The target is an iron ABC transporter substrate-binding protein from Nostocales, possibly a single domain of it.

Target sequence: MGNITFVKENQEVIAADGANLRQKALQNNIDIYKLFGKMMNCGGYGQCGCCVVEVVEGMENLSPRTDAENRLLKKKPENCRLACQTLVNGPVSVVTKP

Starting antibody Fv, with each chain numbered sequentially: VH: EVQLVESGGGLVQPGGSLRLSCAASEFTVSSSIISWVRQAPGKGLEWVSVIDDTGSTYYADSVKGRFTISRDNSKNTLYLQMNSLRAEDTGVYYCARYEFGSTGYWGQGTLVTVSS VL: DIQMTQSPSSLSASVGDRVTITCQASQDDNSYKNWYQQKPGKAPKLLIFDVDILMTGVPSRFSASGSGTDFTFTISSLQPEDIATYYCHQGGDDSGTFGQGTRLEIK

Predicted complex (target, then binder):
């Protein structure tokens, strides 16, 4: 159990271990998509790179990167994750729409 | 099949107003993200406005303050109210809807001519 | 505002030729870089989303690549039905900015 901190939104969300980061953001009205990403996103199936977040603290508390993330984030900084591919198992702070 | 049909274009003097309509079928306008894109004769494409699924609106700088995007959910129709029209607003206006994996759903466009 | 500078403005090629169109963004941002096709008298179609993701039903002869500010669109073997104007596009926090277009003809 831990808090997900959405830095830009100045909001904390409580998450049970194994919670999906994308689902928690959407359930709490955190806007994780740039406008064009809202139009084109795959719905969380790891087929697009629209749900990018930057992890500023707590990377060790997140599930390992998936093959989809390795493919879709190859040109992004190493501290970026796809929210739809990320399970939260402890405290973490993220920046949306980096 | 998903269809978008634009209407309301025509000839108008500078400073005038027009309201464009985009009638949708086979999907619900209120739960969709839909845009207006225009194309001046012989020129490239220019986005104009978007309304997202929460009702938030976005405008290109060139039209901000003059154009208003809206929708009427009971008619399943998107609108673009264009005020203070200028010659540079002349073009074909398309409404468009996207979804992942699709090449997009566009109408055939409606021509707006702003001329003295 | 991001400007998308596209070249060439027009291009004539033969069936079977490899065609390359380039696009340069005025700055490196995190916007999606996309490619559209518009046939004469028709509405545009999105061919490629976010640098290199091909839309459903788009033939595999179409591809694109790029990073930073430099992006390239390729038709590996030109077909007669590929006569169109092609636009690069960036989209992010707004619906975005299109390049000036490349008119492609078959000679």

All structures here are predictions, and every shift in binding comes from a computational assessment of the modelled interface rather than from a measurement.

Round 1. What does VH Val29Ile, in CDR-H1, do to predicted binding?

Result: The predicted effect is neutral. Neither valine nor isoleucine keeps steady contact with the target, so the extra carbon has no obvious partner. A distant contact between VL Ser67 and target Lys75 disappears at no apparent cost. The starting design remains the parent sequence.

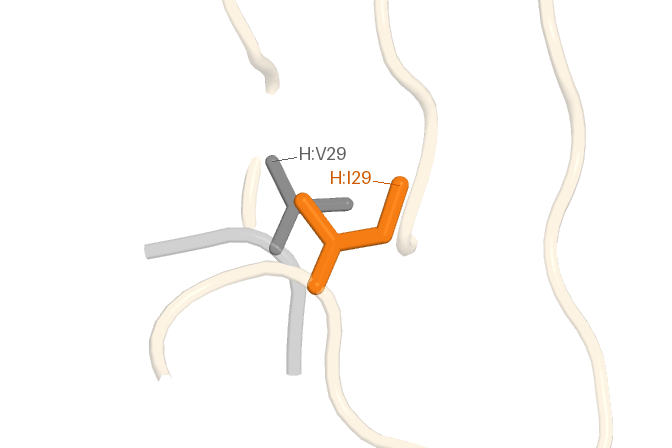
VH Val29Ile has no target residue near enough to draw; close-ups show the old side chain in gray, the new in orange and target residues in blue. The close-ups each come from a single predicted structure, whose polar contacts are dashed; the text goes by what most predictions agree on, which may be fewer bonds.

Round 2. How does the design respond to VH Asp52Glu in CDR-H2 together with VL Gly91Met in CDR-L3?

Result: Predicted binding is weaker, and both changes are dropped. Glu52 keeps the aspartate's salt bridge to target Lys38 and adds contact with Leu35. Met91 presses against target Leu35 and Phe36, where glycine only grazed Phe36. However, VL His89 loses Phe36, and VL Gly92 loses its backbone hydrogen bonds to Leu35 and Phe36. The methionine may push the loop away from this target helix, though the round cannot separate the two changes.

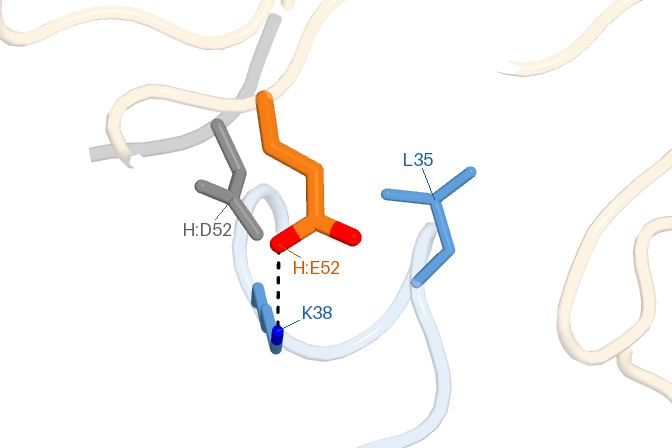
VH Asp52Glu is shown with target Leu35 and Lys38.

Round 3. What follows from pairing VL Ile53Leu in CDR-L2 with VL Asp93Ile in CDR-L3?

Result: The pair scores below the parent sequence and is set aside. Leu53 rests against target Cys48 just as isoleucine did. Ile93 meets target Lys34, whereas aspartate only brushed Lys34 and Leu35. VL Tyr32 gains a hydrogen bond to the backbone of target Cys50, but VL Gly92 loses its bond to Phe36. Removing a negative charge near a lysine could be costly, although neither change is tested alone.

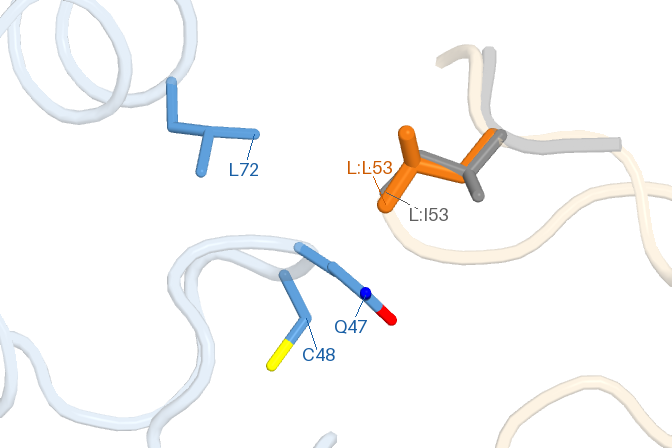
VL Ile53Leu is shown with target Gln47, Cys48 and Leu72.

Round 4. What happens when VL Tyr32Phe removes a hydroxyl from CDR-L1?

Result: The variant is predicted to bind about as well as the parent sequence, which stays. Both rings lie against target Phe36, Gly37 and Cys50, suggesting that the hydroxyl adds little. The contact between VL Ser67 and target Lys75 again lapses.

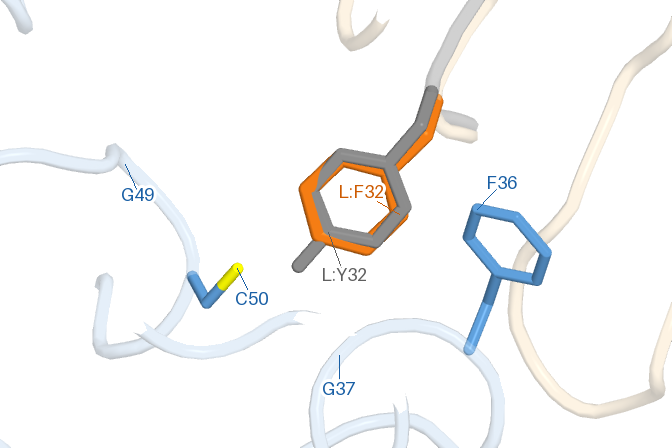
VL Tyr32Phe is shown with target Phe36, Gly37, Gly49 and Cys50.

Round 5. How does the same substitution fare in CDR-H3, as VH Tyr98Phe?

Result: It outperforms the parent sequence in silico and is carried forward. Tyrosine sat against target Met39 and Met40, and phenylalanine actually touches them more lightly. Around it, VH Trp47 picks up target Phe36, VH Val50 picks up Met39 and VL Met55 picks up Met40, while VL Phe49 lets go of Phe36 and VL Ser67 of Lys75. Removing a polar hydroxyl may let this hydrophobic part of the helix settle more comfortably between the chains.

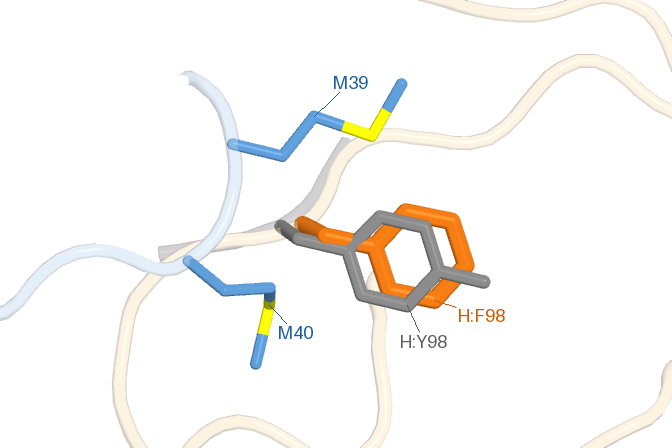
VH Tyr98Phe is shown with target Met39 and Met40.

Round 6. What is the effect of an aromatic side chain in CDR-H2, through VH Asp52Tyr?

Result: The predicted effect is strongly negative, and Asp52 stays. The aspartate formed a salt bridge with target Lys38. The variant yields no reliable bound structure, so its contacts cannot be read. Tyrosine is neutral and much larger, making lost charge pairing and crowding both plausible causes.

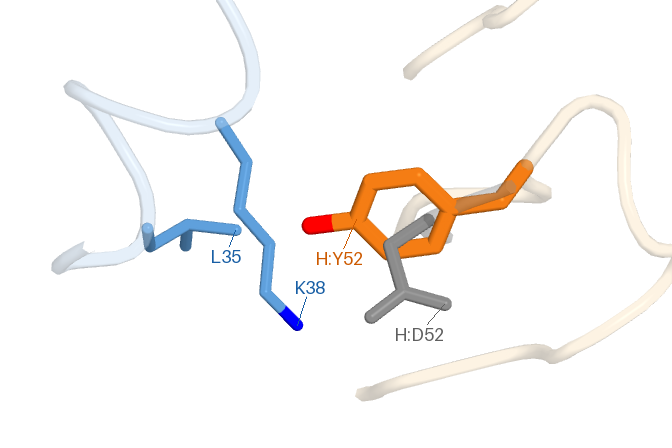
VH Asp52Tyr, overlaid on the parent's pose, is shown with target Leu35 and Lys38.

Round 7. How does a negative charge in CDR-L1, VL Tyr32Glu, compare?

Result: This variant is predicted to bind worse and is not kept. Tyrosine now spans target Lys34, Phe36, Gly37 and Cys50, but glutamate holds only Cys50. New hydrogen bonds run from VL Asp29 to target Lys34 and from VL Asp50 to Gly49, while VL Met55 loses Met40 and VL Gly92 loses its bond to Phe36. The polar gains apparently cannot replace a ring covering a largely nonpolar patch.

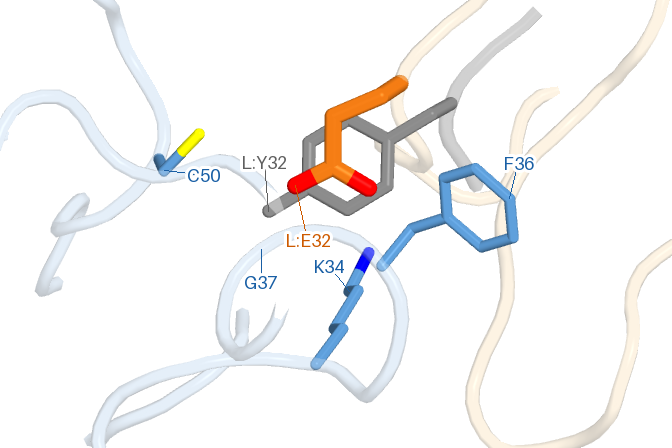
VL Tyr32Glu is shown with target Lys34, Phe36, Gly37 and Cys50.

Round 8. What comes of combining VH Ile33Arg in CDR-H1 with VL Asp93Arg in CDR-L3?

Result: The combination scores far below the parent sequence and is discarded. Ile33 lay against target Lys38 and Met39, and Asp93 against Lys34. With the arginines, the complex cannot be modelled with confidence. Each brings a long, positive side chain to a site beside a lysine, so repulsion is a reasonable guess, but either or both could be responsible.

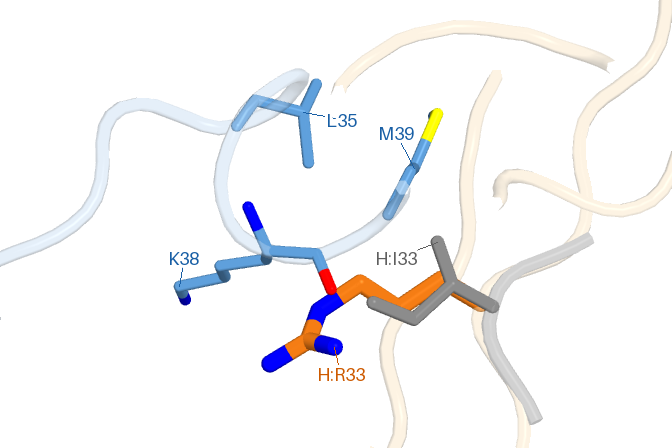
VH Ile33Arg, overlaid on the parent's pose, is shown with target Leu35, Lys38 and Met39.

Round 9. How do VH Gly101Lys in CDR-H3 and VL Ile53Met in CDR-L2 perform together?

Result: Predicted binding is stronger, and both enter the parent sequence. Lys101, like glycine before it, only skims target Met40. Ile53 no longer has a steady partner in the parent, whereas Met53 reaches target Cys48, which VH Phe100 releases. A long, flexible, nonpolar side chain may suit this cysteine-rich loop, but the gain belongs to the pair.

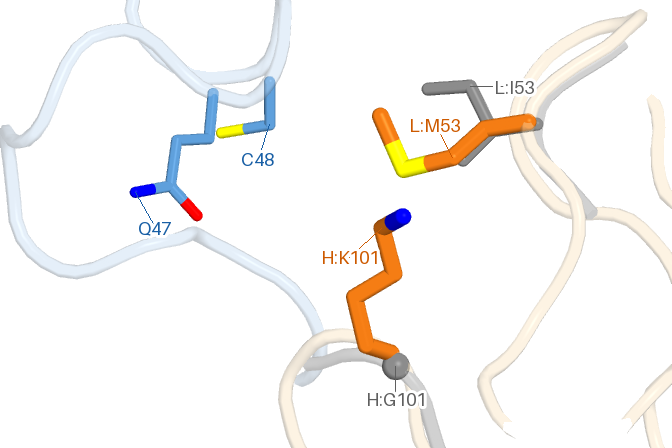
VL Ile53Met and VH Gly101Lys are shown with target Gln47 and Cys48.

Round 10. What does VL Asp93Ala do on its own in CDR-L3?

Result: It underperforms in silico by a wide margin, so Asp93 stays. Alanine gives up the contact with target Lys34 and makes a backbone hydrogen bond with Leu35. VL Gly92 loses its bond to Phe36, while VH Phe100 regains Cys48. Aspartate probably complements the nearby target lysines and helps position the loop. That reading also fits the isoleucine and arginine variants, though those carried second changes.

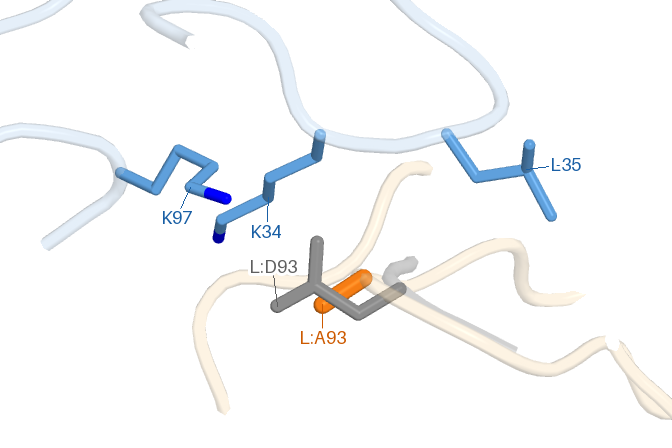
VL Asp93Ala is shown with target Lys34, Leu35 and Lys97.

Round 11. What happens further along CDR-L3 with VL Ser95Leu?

Result: The predicted effect is positive, and Leu95 joins the parent sequence. Serine grazed target Phe36, and leucine makes only light contact with Leu35 and Phe36. The clearer gains lie elsewhere: VH Tyr58 hydrogen-bonds to target Lys38, VL Asp93 hydrogen-bonds to the Leu35 backbone, and VL Phe49 recovers Phe36. Leucine may therefore act indirectly, steadying the loop beside the hydrophobic helix.

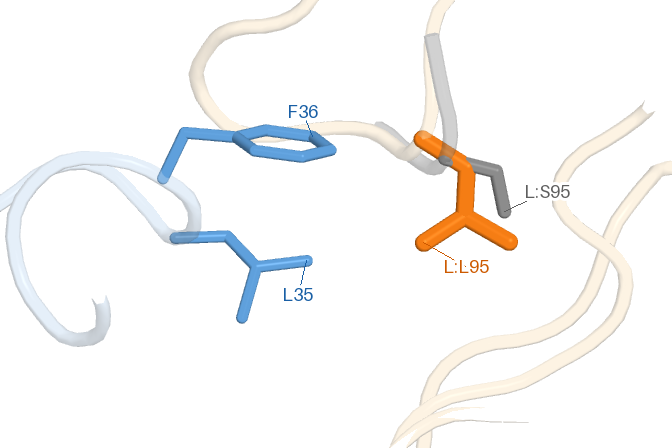
VL Ser95Leu is shown with target Leu35 and Phe36.

Round 12. How does a framework change, VL Phe49Asp, affect the design?

Result: Predicted binding is much weaker, and Phe49 is retained. Its ring contacts target Phe36, Met40 and Cys50, while aspartate scarcely reaches Met40. VH Val50 also loses target Met39, VL Met53 loses Cys48 and VL Asp93 loses a contact with Lys97. A short, charged side chain likely leaves a gap and is costly to bury among nonpolar neighbours.

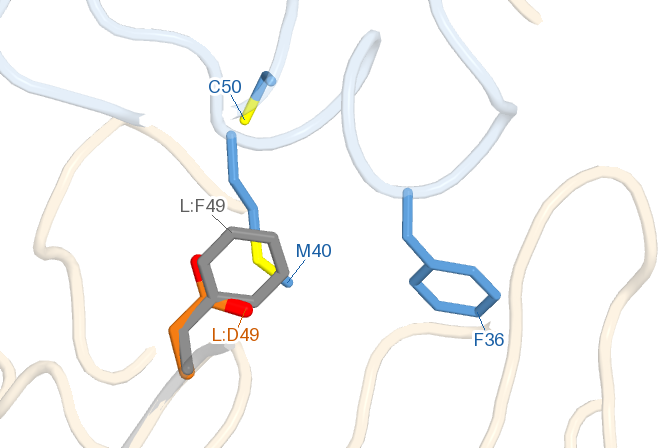
VL Phe49Asp is shown with target Phe36, Met40 and Cys50.

Round 13. What does VL Gly91Trp bring about in CDR-L3?

Result: The variant is predicted to bind far worse and is dropped. Tryptophan touches much more of the target than glycine, meeting Leu35, Phe36 and Met39. Yet VH Trp47 loses Met39, VH Tyr58 loses its hydrogen bond to Lys38, and VL His89 loses Phe36, as it did in the variant with Met91. Bulk here seems to displace existing contacts, suggesting that glycine leaves room the helix needs.

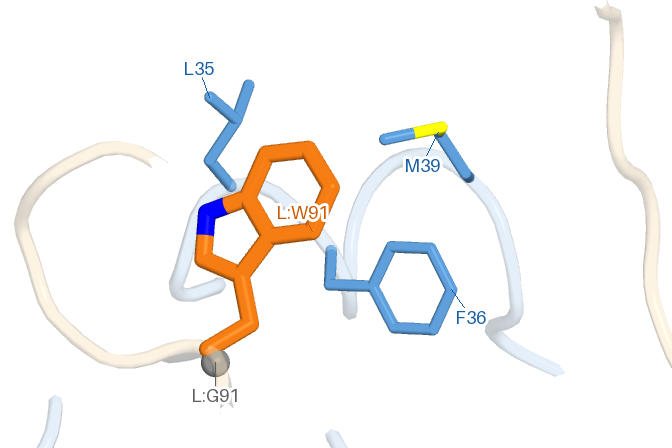
VL Gly91Trp is shown with target Leu35, Phe36 and Met39.

Round 14. How does VL Tyr32Phe fare in the current parent sequence?

Result: The predicted effect is again neutral, and tyrosine stays. Phenylalanine preserves the contacts with target Lys34, Phe36, Gly37 and Cys50, so the hydroxyl appears dispensable in this background too.

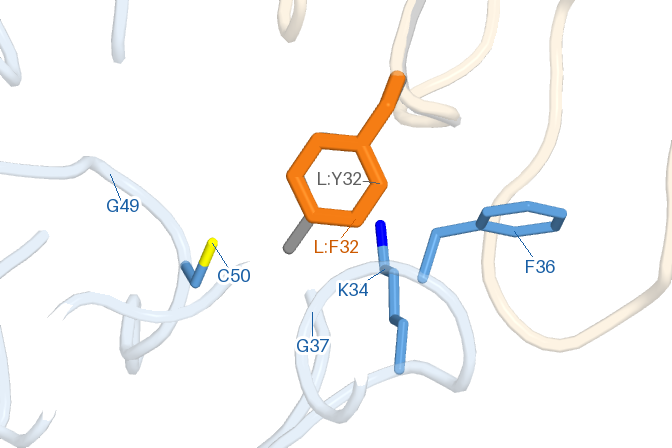
VL Tyr32Phe is shown with target Lys34, Phe36, Gly37, Gly49 and Cys50.

Round 15. What about a small polar residue at that position, VL Tyr32Thr?

Result: It scores below the parent sequence and is not adopted. Of the tyrosine's contacts, threonine retains only a faint touch on target Phe36. VL Asn30 also loses side contact with target Pro98, and VL Asp93 with Lys97. Taken with the glutamate and phenylalanine results, this points to the broad aromatic ring as the useful feature.

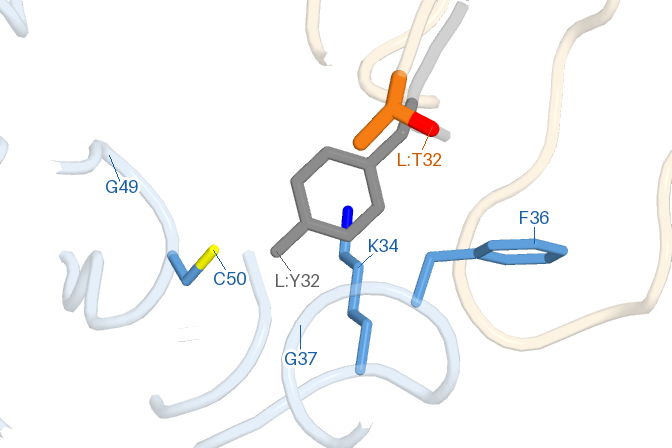
VL Tyr32Thr is shown with target Lys34, Phe36, Gly37, Gly49 and Cys50.

The best design is the one from round 11, carrying VH Tyr98Phe, VH Gly101Lys, VL Ile53Met and VL Ser95Leu. It is predicted to bind far better than the starting design, and its interface is modelled with confidence.

Final sequence: VH: EVQLVESGGGLVQPGGSLRLSCAASEFTVSSSIISWVRQAPGKGLEWVSVIDDTGSTYYADSVKGRFTISRDNSKNTLYLQMNSLRAEDTGVYYCARFEFKSTGYWGQGTLVTVSS VL: DIQMTQSPSSLSASVGDRVTITCQASQDDNSYKNWYQQKPGKAPKLLIFDVDMLMTGVPSRFSASGSGTDFTFTISSLQPEDIATYYCHQGGDDLGTFGQGTRLEIK

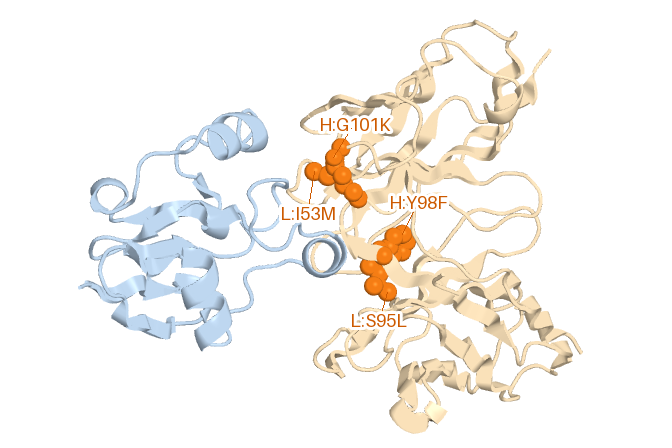
The final complex is shown with the target in pale blue, the binder in pale orange and the side chains that differ from the start as orange spheres.

For this target, the predictions favor a nonpolar cradle around helical Leu35, Phe36, Met39 and Met40. Aromatic rings at VL 32, VL 49 and VH 98 supply much of it, with tyrosine or phenylalanine serving at VL 32 and phenylalanine preferred at VH 98. VH Ile33, Trp47 and Val50 also line the site, and leucine is favored over serine at VL 95. VH Phe100 and VL Met53 cover the neighbouring target loop, though Met53 is supported only together with VH Lys101.

Around that core, the predictions favor acidic partners for the target's lysines: VH Asp52 pairs with Lys38, and VL Asp93 lies against Lys34 and forms a salt bridge with Lys97. They also favor glycine at VL 91, beside the backbone hydrogen bonds from VL Gly92 to target Leu35 and Phe36. The changes to avoid are removing either aspartate's charge, adding bulk at VL 91, replacing the rings at VL 32 or VL 49 with smaller polar or charged groups and, less certainly, placing arginines beside the target's lysines.